# Shaping a nanobody against HMCES

The target is human abasic site processing protein HMCES: CGRTSCHLPRDVLTRACAYQDRRGQQRLPEWRDPDKYCPSYNKSPQSNSPVLLSRLHFEKDADSSERIIAPMRWGLVPSWFKESDPSKLQFNTTNCRSDTVMEKRSFKVPLGKGRRCVVLADGFYEWQRCQGTNQRQPYFIYFPQIKTEKSGSIGAADSPENWEKVWDNWRLLTMAGIFDCWEPPEGGDVLYSYTIITVDSCKGLSDIHHRMPAILDGEEAVSKWLDFGEVSTQEALKLIHPTENITFHAVSSVVNNSRNNTPECLAPV

The starting nanobody, numbered sequentially rather than by an antibody scheme: EVQLVESGGRLVRTGGSLRLSCAASGLTFSSYAMGWFRQAPGKEREVVAAISRSGGSTWHADFVKGRFTISRDNAKNTVYLQMNSLKPEDTAVYYCAASFGYHFTEDAYDYWGQGTQVTVSS

Co-folded model of the target and the binder:
């Protein structure tokens, strides 16, 4: 998983993240660093995307079931990194394989500190290698969406009225992530950064690609992954598995160039 | 300064019972998961039990399951280990430890007590 869409305006994104805390109270997540949120149909590693994490990471006595939403850098920068420029990291932290997460220091250490997050996206892109050719067919992959009589089509989202019909009630993809906090040696703000945990693809995606992000399907899974105060690392890792509750459609090669940030990136072809 | 002070370790007979206590100071106790570990002579230290910050979730190693019970009293800043049906192989120094994350491995724990000796005689 190396490309996502996360294009919703902040207020729409926030409403899509409505949740219930441990006491059953309806809440919206509280933002940290909202000015760092950069919506785009075409997000790549090293860009910022919003994640959910427990309020307990920021407030010692907080209810660990309460959620913060914050933009973080895609590509985990370990707290021990010594260079001043994160782009000089000599190994890829865009993804973290579930089968080796407890063997890799870059992921094991923050995971042991409870640094679990939920990575938000409209959906993700994968490229299928076509039989008998070097051409690759991109697909947009996302949760099945509930359709109503007022629902719009993704392909018709180029006007304000059609955009709202598609996106106002969009179910965001929720992926399991690990984050870390890096203090630049030159000083400045702490850098929050994340990796997406990956698993073997489910049967429904196996013809597109052999790996998929670990998807947290439903509020119980999301709550357990986030609640590092009450859910142990060992129990949380049981949530990490493939899901068949996923759908997709082919998209044009416009998405191939990461500079393209238009609705065409995710429109069906 | 964080301090974890274990107490209650003593000599007991096989089949007996013992309750260990660990008093914590210098930290916001209700923010930490707690664990009990033990180390027998010539052996590596091993996790015995762990408890979440609220006490709502507990875990016990298989070799003590049904015999030992971890608990905590956040108002008293204290974690306990109730040890029943003691066996000679339970003889060890028992350590209390604190971690911000809820975890079952030694390397996740930031703060450690000095230990209390439990000796189980035949």
């Amino acid at each position: 998983c190396g490309r996502t869409s996360c294009h919703l305006p902040r207020d729409v994104l926030t409403r899509a993240c409505a949740y219930q805390d441990r006491r059953g109270q309806q809440r919206l997540p509280e933002w940290r660093d909202p000015d760092k949120y950069c919506p785009s149909y075409n997000k790549s590693p090293q860009s910022n995307s919003p994640v959910l994490l427990s309020r307990l990471h920021f407030e010692k006595d907080a209810d660990s079931s309460e959620r913060i939403i914050a933009p973080m850098r895609w590509g985990l920068v370990p707290s021990w990194f010594k260079e001043s420029d994160p782009s000089k990291l000599q190994f890829n932290t865009t993804n973290c394989r579930s089968d080796t997460v407890m063997e890799k220091r870059s992921f094991k250490v923050p995971l042991g500190k409870g640094r679990r997050c939920v990575v938000l996206a409209d959906g993700f892109y994968e490229w299928q290698r076509c039989q008998g050719t070097n051409q690759r067919q991109p697909y947009f992959i996302y949760f099945p969406q509930i359709k109503t009589e007022k629902s719009g089509s993704i392909g018709a989202a180029d006007s304000p009225e059609n955009w709202e019909k598609v996106w106002d009630n969009w179910r965001l993809l929720t992926m399991a992530g690990i984050f870390d906090c890096w203090e630049p040696p030159e000083g400045g703000d702490v850098l929050y950064s994340y990796t997406i945990i990956t698993v073997d693809s489910c049967k429904g995606l196996s013809d597109i690609h052999h790996r998929m992000p670990a998807i947290l399907d439903g509020e119980e899974a999301v709550s357990k992954w986030l609640d590092f105060g009450e859910v142990s690392t060992q129990e949380a890792l049981k949530l990490i598995h493939p899901t068949e509750n996923i759908t997709f459609h082919a998209v044009s090669s416009v998405v191939n160039n990461s500079r393209n940030n238009t609705p065409e990136c995710l429109a069906p072809v | 300064e964080v301090q974890l002070v274990e107490s209650g370790g003593r000599l007991v007979r096989t089949g007996g019972s013992l309750r260990l206590s660990c008093a914590a100071s210098g930290l916001t106790f209700s923010s930490y998961a707690m664990g009990w570990f033990r180390q027998a002579p010539g052996k590596e230290r091993e996790v015995v039990a762990a408890i979440s910050r609220s006490g709502g979730s507990t875990w016990h190693a298989d070799f003590v399951k049904g015999r030992f019970t971890i608990s905590r009293d956040n108002a008293k800043n204290t974690v306990y280990l109730q040890m029943n049906s003691l066996k000679p192989e339970d003889t060890a120094v028992y350590y209390c430890a604190a971690s911000f994350g809820y975890h079952f491995t030694e390397d996740a724990y930031d703060y450690w007590g000095q230990g209390t000796q439990v000796t189980v005689s035949s």

Every structure here is predicted, and every verdict on binding is inferred from those structures rather than measured.

## CDR3 beside target Gly112 and Gln234

What does p.Ser57Thr/p.Phe104Leu do, given that the nanobody's Ser57 in CDR2 grazes target Glu230 and its Phe104 in CDR3 rests against target Ser232 and Gln234? Predicted affinity falls sharply. The candidate cannot be placed on the target with confidence, so there are no contacts to show which substitution is responsible.

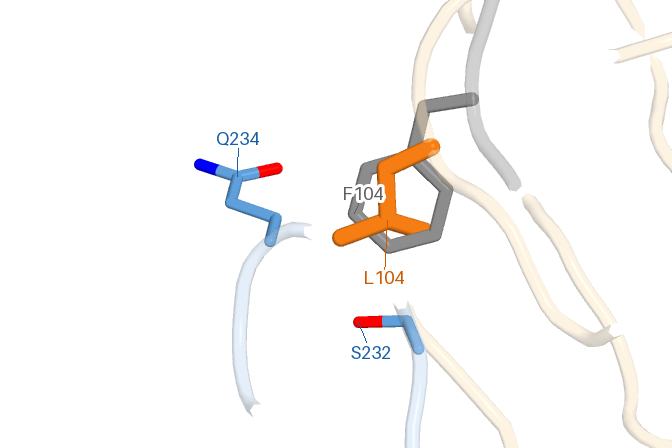
The p.Phe104Leu substitution beside target Ser232 and Gln234, with the old side chain gray, the new one orange and target residues blue. These views use one predicted model apiece and draw its polar contacts as dashes; only those that persist from model to model count as bonds in the text.

What about p.Ser99Asp/p.Phe104Leu, which pairs the same leucine with a change at a CDR3 serine that has no stable target contact? This candidate underperforms the starting design in silico. Asp99 finds no partner, while Leu104 still lies against target Ser232 and Gln234. Among several shifts nearby, binder Tyr102 loses its backbone hydrogen bond to target Thr233, so the loop may sit less well.

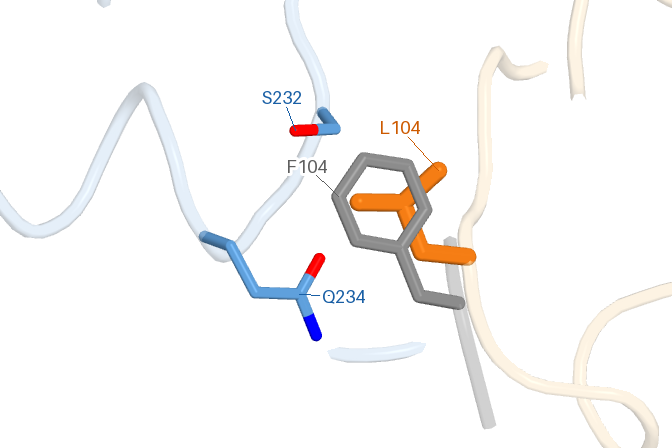
The p.Phe104Leu substitution with target Ser232 and Gln234.

Suppose that unengaged serine changes alone, as p.Ser99Asn? The calculation favors it, and it becomes the best design so far. Asn99 donates or accepts a hydrogen bond at the backbone of target Gly112, and binder Ser30 and Ser31 now bond to target Asp61. A neutral amide reaches farther than serine and, unlike aspartate, can act as a donor, which plausibly explains the preference.

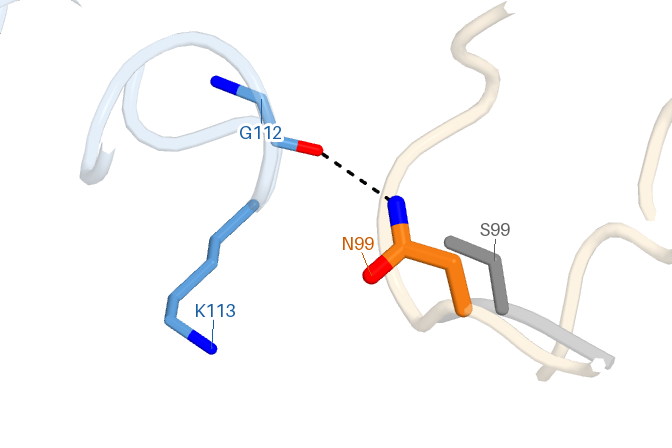
The p.Ser99Asn substitution with target Gly112 and Lys113.

How does p.Asn99Thr/p.Phe104Leu fare, replacing both the amide at target Gly112 and the ring on target Ser232 and Gln234? It is predicted to impair binding severely. Leu104 touches target Gln234 and bonds to it through its own backbone, but Thr99 has no lasting contact, and the CDR1 bonds to target Asp61 disappear. Threonine may be too short to stand in for asparagine.

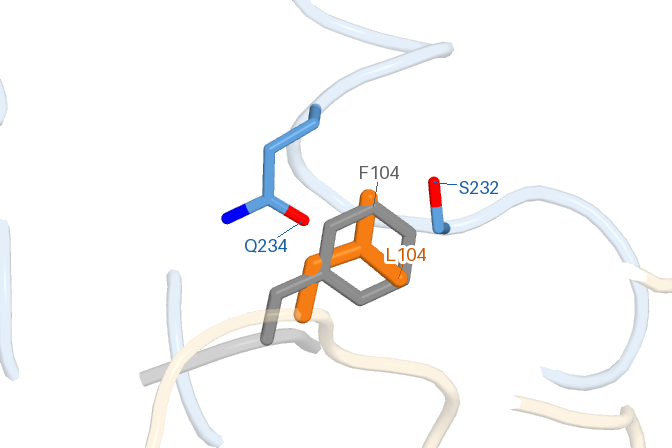
Target Ser232 and Gln234 around the p.Phe104Leu substitution.

Binder Ser52 hydrogen-bonds to target Glu230, while binder His103 lies against target Gly112 and bonds to target Thr233. What happens when both change along with Phe104, in p.Ser52Gln/p.His103Tyr/p.Phe104His? The candidate is strongly disfavored by the calculation, and no reliable binding geometry emerges. Larger side chains at 52 and 103 may crowd close contacts, though the three effects cannot be separated.

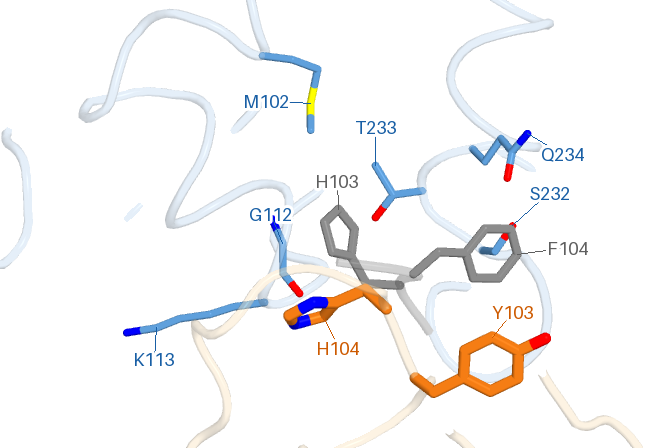
The p.His103Tyr/p.Phe104His substitutions with target Gly112, Ser232, Thr233 and Gln234.

Binder Ala108, like Asn99, contacts target Gly112. Where does p.Asn99Ser/p.Phe104Leu/p.Ala108Ser lead? Predicted affinity drops far below that of the best design so far. Ser99 makes no bond to target Gly112, and Ser108 only brushes it. Loosening two contacts with the same glycine could account for the loss.

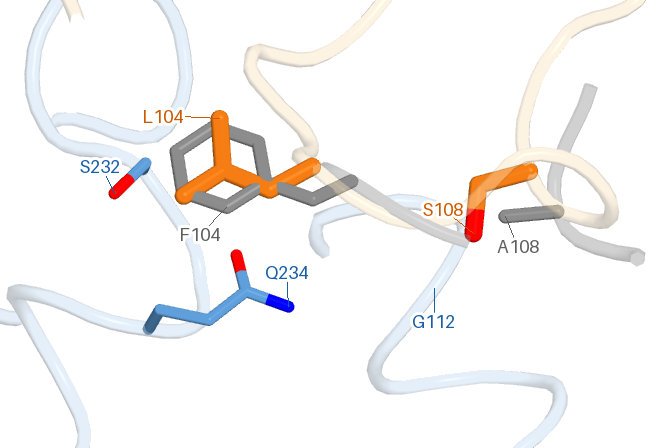
The p.Phe104Leu/p.Ala108Ser substitutions with target Gly112, Ser232 and Gln234.

And if that alanine becomes a longer, charged residue, in p.Asn99Ser/p.Phe104Leu/p.Ala108Glu? This too underperforms badly in silico. Glu108 stays in contact with target Gly112, but the hydrogen bond from binder position 99 is missing, as is the backbone pairing of binder Tyr102 with target Thr233. All three candidates that give up Asn99 also carry Leu104, so these results alone cannot divide the blame.

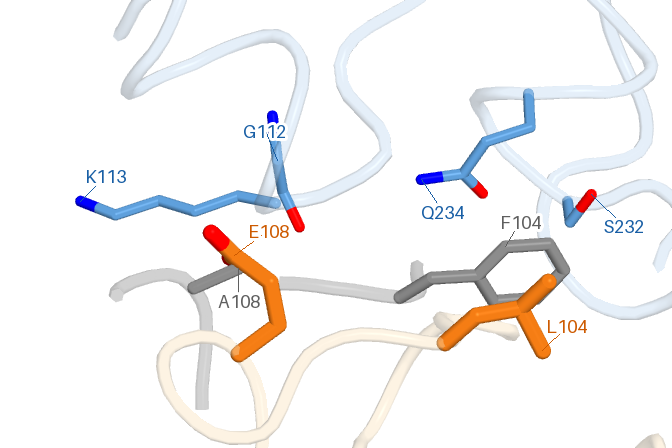
The p.Phe104Leu/p.Ala108Glu substitutions with target Gly112, Lys113, Ser232 and Gln234.

## The edges at target Asp61 and Lys108

Binder Ser30 bonds to target Asp61, Phe104 still covers target Ser232 and Gln234, and binder Thr105 has no regular partner. What comes of p.Ser30Asn/p.Phe104Leu/p.Thr105Glu? Predicted affinity rises, and all three substitutions are carried forward alongside Asn99. Glu105 forms a salt bridge with target Lys108, Leu104 makes both a packing contact and a backbone hydrogen bond with target Gln234, and Asn30 only skims target Asp61.

The new charge pair is an attractive explanation, although it is not tested alone. Leucine at 104 is evidently acceptable in this setting, which suggests that losing Asn99 matters in the candidates that remove it.

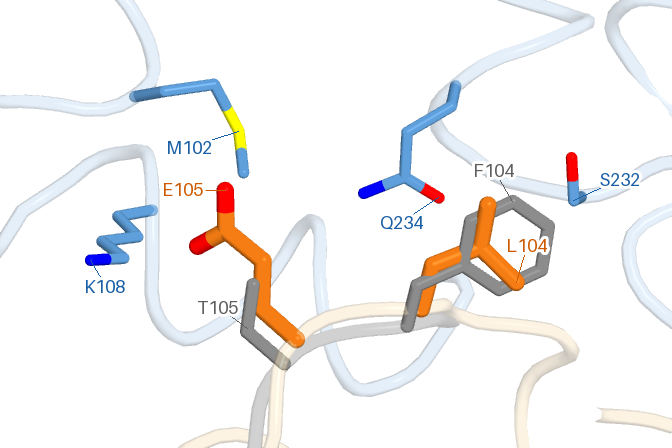
The p.Phe104Leu/p.Thr105Glu substitutions with target Met102, Lys108, Ser232 and Gln234.

## The middle of CDR3, around target Phe228

Binder Phe100 nestles against target Leu56 and Phe228. What does an added hydroxyl do, in p.Phe100Tyr? Predicted affinity is essentially unchanged, so Phe100 stays. Tyrosine keeps both hydrophobic contacts and adds a hydrogen bond to the backbone of target Leu56. That bond may only repay the cost of taking the hydroxyl out of water.

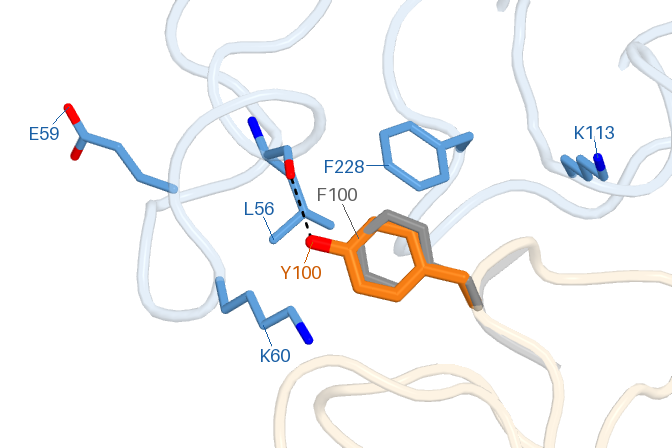
The p.Phe100Tyr substitution with target Leu56, Lys60 and Phe228.

Binder Tyr102 lies along target Glu230, Val231 and Ser232, pairing its backbone with those of target Phe228 and Thr233, and binder His103 contacts target Gly112 and Thr233. How does the complex respond to p.Tyr102Thr/p.His103Gln? The calculation heavily disfavors it and yields no trustworthy pose. The two rings probably supply a broad contact surface that helps align the loop's backbone, but either loss could dominate.

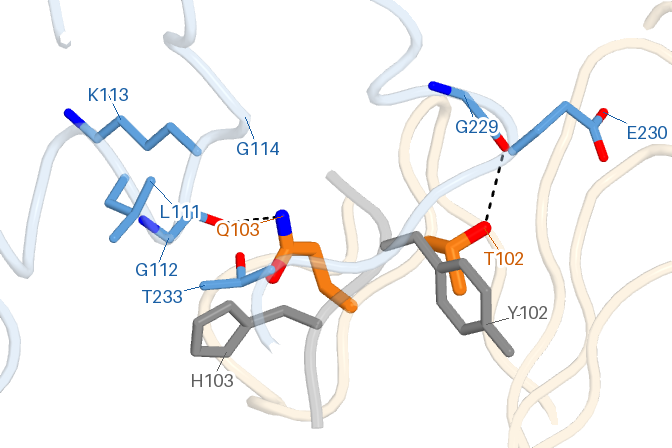
The p.Tyr102Thr/p.His103Gln substitutions with target Gly112, Glu230 and Thr233.

What of p.Tyr32Phe/p.Gly101Ala, where binder Tyr32 grazes target Lys60 and binder Gly101 sits loosely by target Gly112, Lys113, Gly114 and Phe228? The pair is predicted to improve binding, and both are kept. Ala101 fits against target Lys113 and Phe228, whereas Phe32 has no persistent contact. The added methyl may fill a small gap and stiffen the loop, though its effect is not isolated.

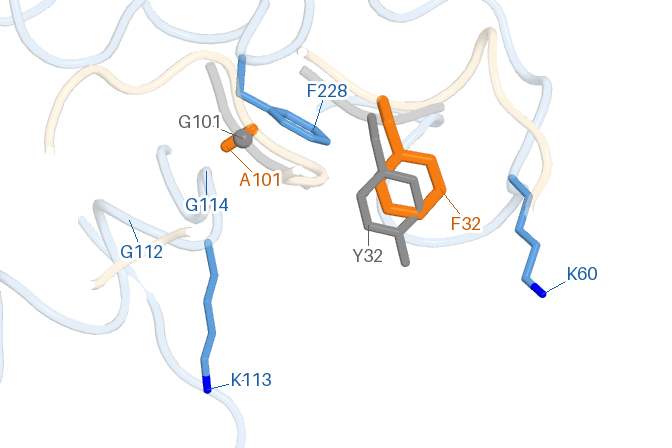
The p.Tyr32Phe/p.Gly101Ala substitutions with target Lys60, Lys113 and Phe228.

## Position 105 and the contacts near target Lys60

In the best design so far, Asn30 is unengaged, Phe100 meets target Leu56 and Phe228, and Glu105 pairs with target Lys108. What follows from p.Asn30Ser/p.Phe100Tyr/p.Glu105Asp? The candidate performs about equally in silico and is not adopted. Ser30 is also unengaged, and Tyr100 adds its bond to target Leu56 and a contact with target Lys60. Asp105 loses the salt bridge, and binder His103 loses its bond to target Thr233. These changes may cancel, or each may be small.

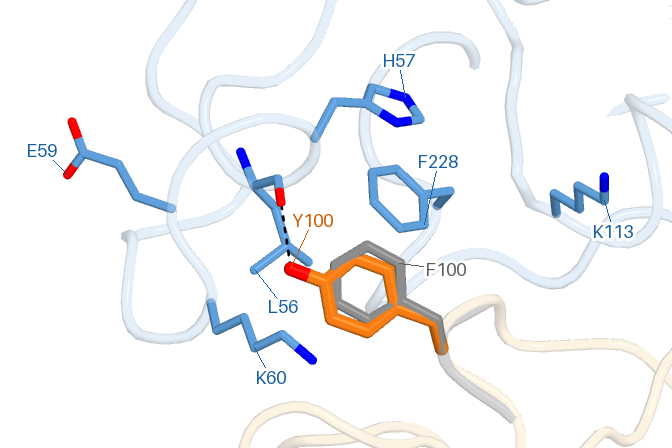
The p.Phe100Tyr substitution among target Leu56, His57, Lys60 and Phe228.

What if the partner of target Lys108 is shortened on its own, by p.Glu105Asp? Predicted affinity holds level, and Glu105 remains. Aspartate only brushes target Met102 and Gln234, and both the salt bridge and the bond from binder His103 to target Thr233 are gone. The bridge therefore seems worth little here, perhaps because binder Asp107 also pairs with that lysine.

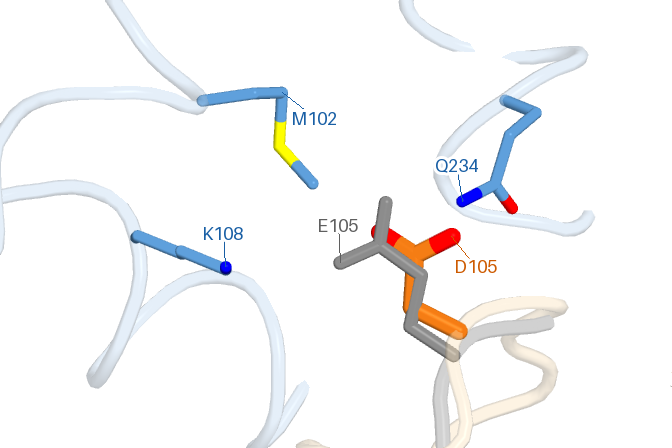
The p.Glu105Asp substitution with target Met102, Lys108 and Gln234.

Binder Thr28 lightly touches target Lys60 and Asp61, Phe32 has no firm contact, and Glu105 holds its salt bridge. How does p.Thr28Lys/p.Phe32Tyr/p.Glu105Thr compare? The calculation has no clear preference, so none of these is kept. Lys28 forms a salt bridge with target Asp61, while Tyr32 grazes target Lys60 and Thr105 grazes target Gln234. One charge pair replaces another, and both may be weakened by surrounding water.

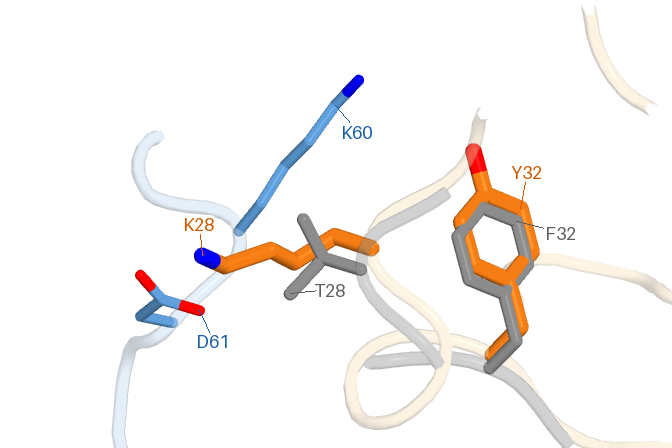
The p.Thr28Lys/p.Phe32Tyr substitutions with target Lys60 and Asp61.

What does p.Glu105Asp/p.Glu106Ser do, shortening the acid at target Lys108 and removing a neighboring binder charge that has no steady partner? Binding is predicted to stay much the same, and both glutamates are retained. Asp105 makes only glancing contacts, and Ser106 stays unengaged. Binder His103 loses its bond to target Thr233, and binder Ala108 its contact with target Gly112. Neither glutamate appears essential.

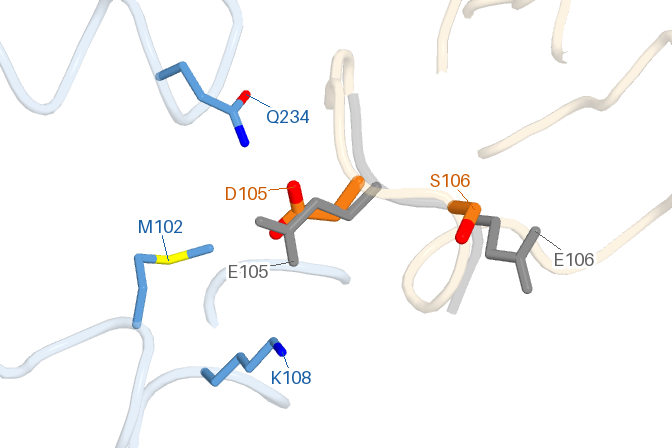
The p.Glu105Asp/p.Glu106Ser substitutions with target Met102, Lys108 and Gln234.

Neither Phe32 nor Asp110 of the binder holds the target steadily, while Phe100 rests on target Leu56 and Phe228. What results from p.Phe32Tyr/p.Phe100Tyr/p.Asp110Glu? It outperforms the best design so far in silico, and all three substitutions are adopted. Tyr100 bonds to the backbone of target Leu56 and lies against target Leu56, Lys60 and Phe228. Tyr32 just reaches target Lys60, and Glu110 finds no partner. Both tyrosines have appeared separately in candidates with no net gain, so the contacts do not explain why this combination is favored.

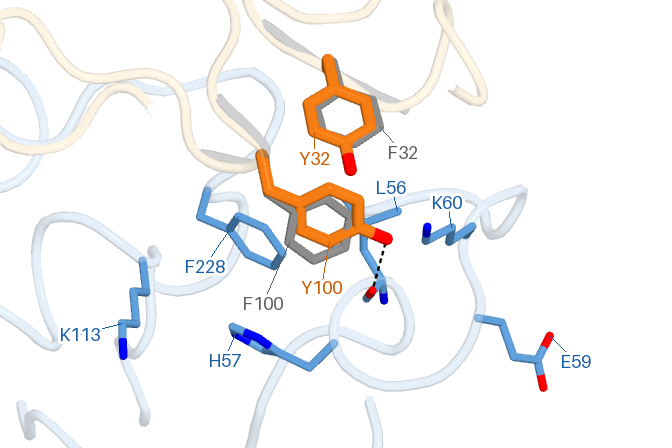
The p.Phe32Tyr/p.Phe100Tyr substitutions with target Leu56, Lys60 and Phe228.

## The whole interface

That candidate is the best overall, with predicted affinity far above the start and a confidently modelled interface. It carries p.Ser30Asn/p.Ser99Asn/p.Phe100Tyr/p.Gly101Ala/p.Phe104Leu/p.Thr105Glu/p.Asp110Glu.

Its sequence is: EVQLVESGGRLVRTGGSLRLSCAASGLTFNSYAMGWFRQAPGKEREVVAAISRSGGSTWHADFVKGRFTISRDNAKNTVYLQMNSLKPEDTAVYYCAANYAYHLEEDAYEYWGQGTQVTVSS

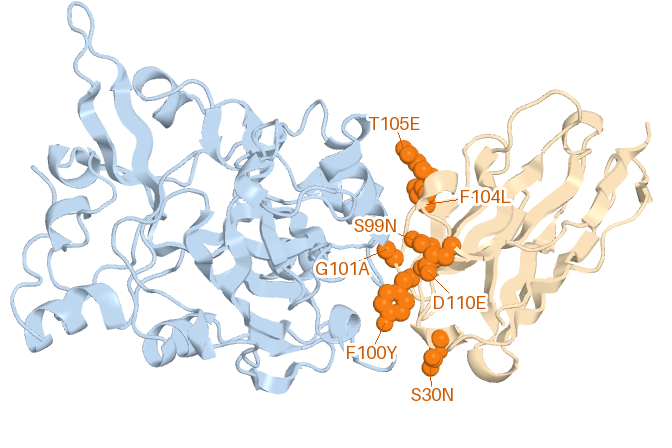
The final complex, with the target pale blue, the binder pale orange and side chains that differ from the start shown as orange spheres.

What, then, does HMCES want from a binder? The predictions favor a CDR3 that fits closely against the target's backbone. Asparagine at binder position 99, bonded to target Gly112, is the only gain traced to a single substitution. The favored loop continues with an aromatic ring at 100 on target Leu56 and Phe228, a small alanine at 101, and Tyr102 and His103 along target Glu230 to Thr233. A hydrophobic residue at 104 meets target Gln234, and binder Ala108 touches target Gly112.

In CDR2, the small hydroxyl side chains of Ser52 and Ser54 hold target Glu230, while Arg53 reaches target Leu56, Ala62 and Gly229. Binder Glu105 and Asp107 pair with target Lys108, although position 105 tolerates other residues.

The predictions argue against combinations that replace Asn99, strip the rings from 102 and 103, or enlarge 52 and 103. They also caution against counting on every added hydrogen bond or salt bridge, since several come and go here with little change in predicted affinity.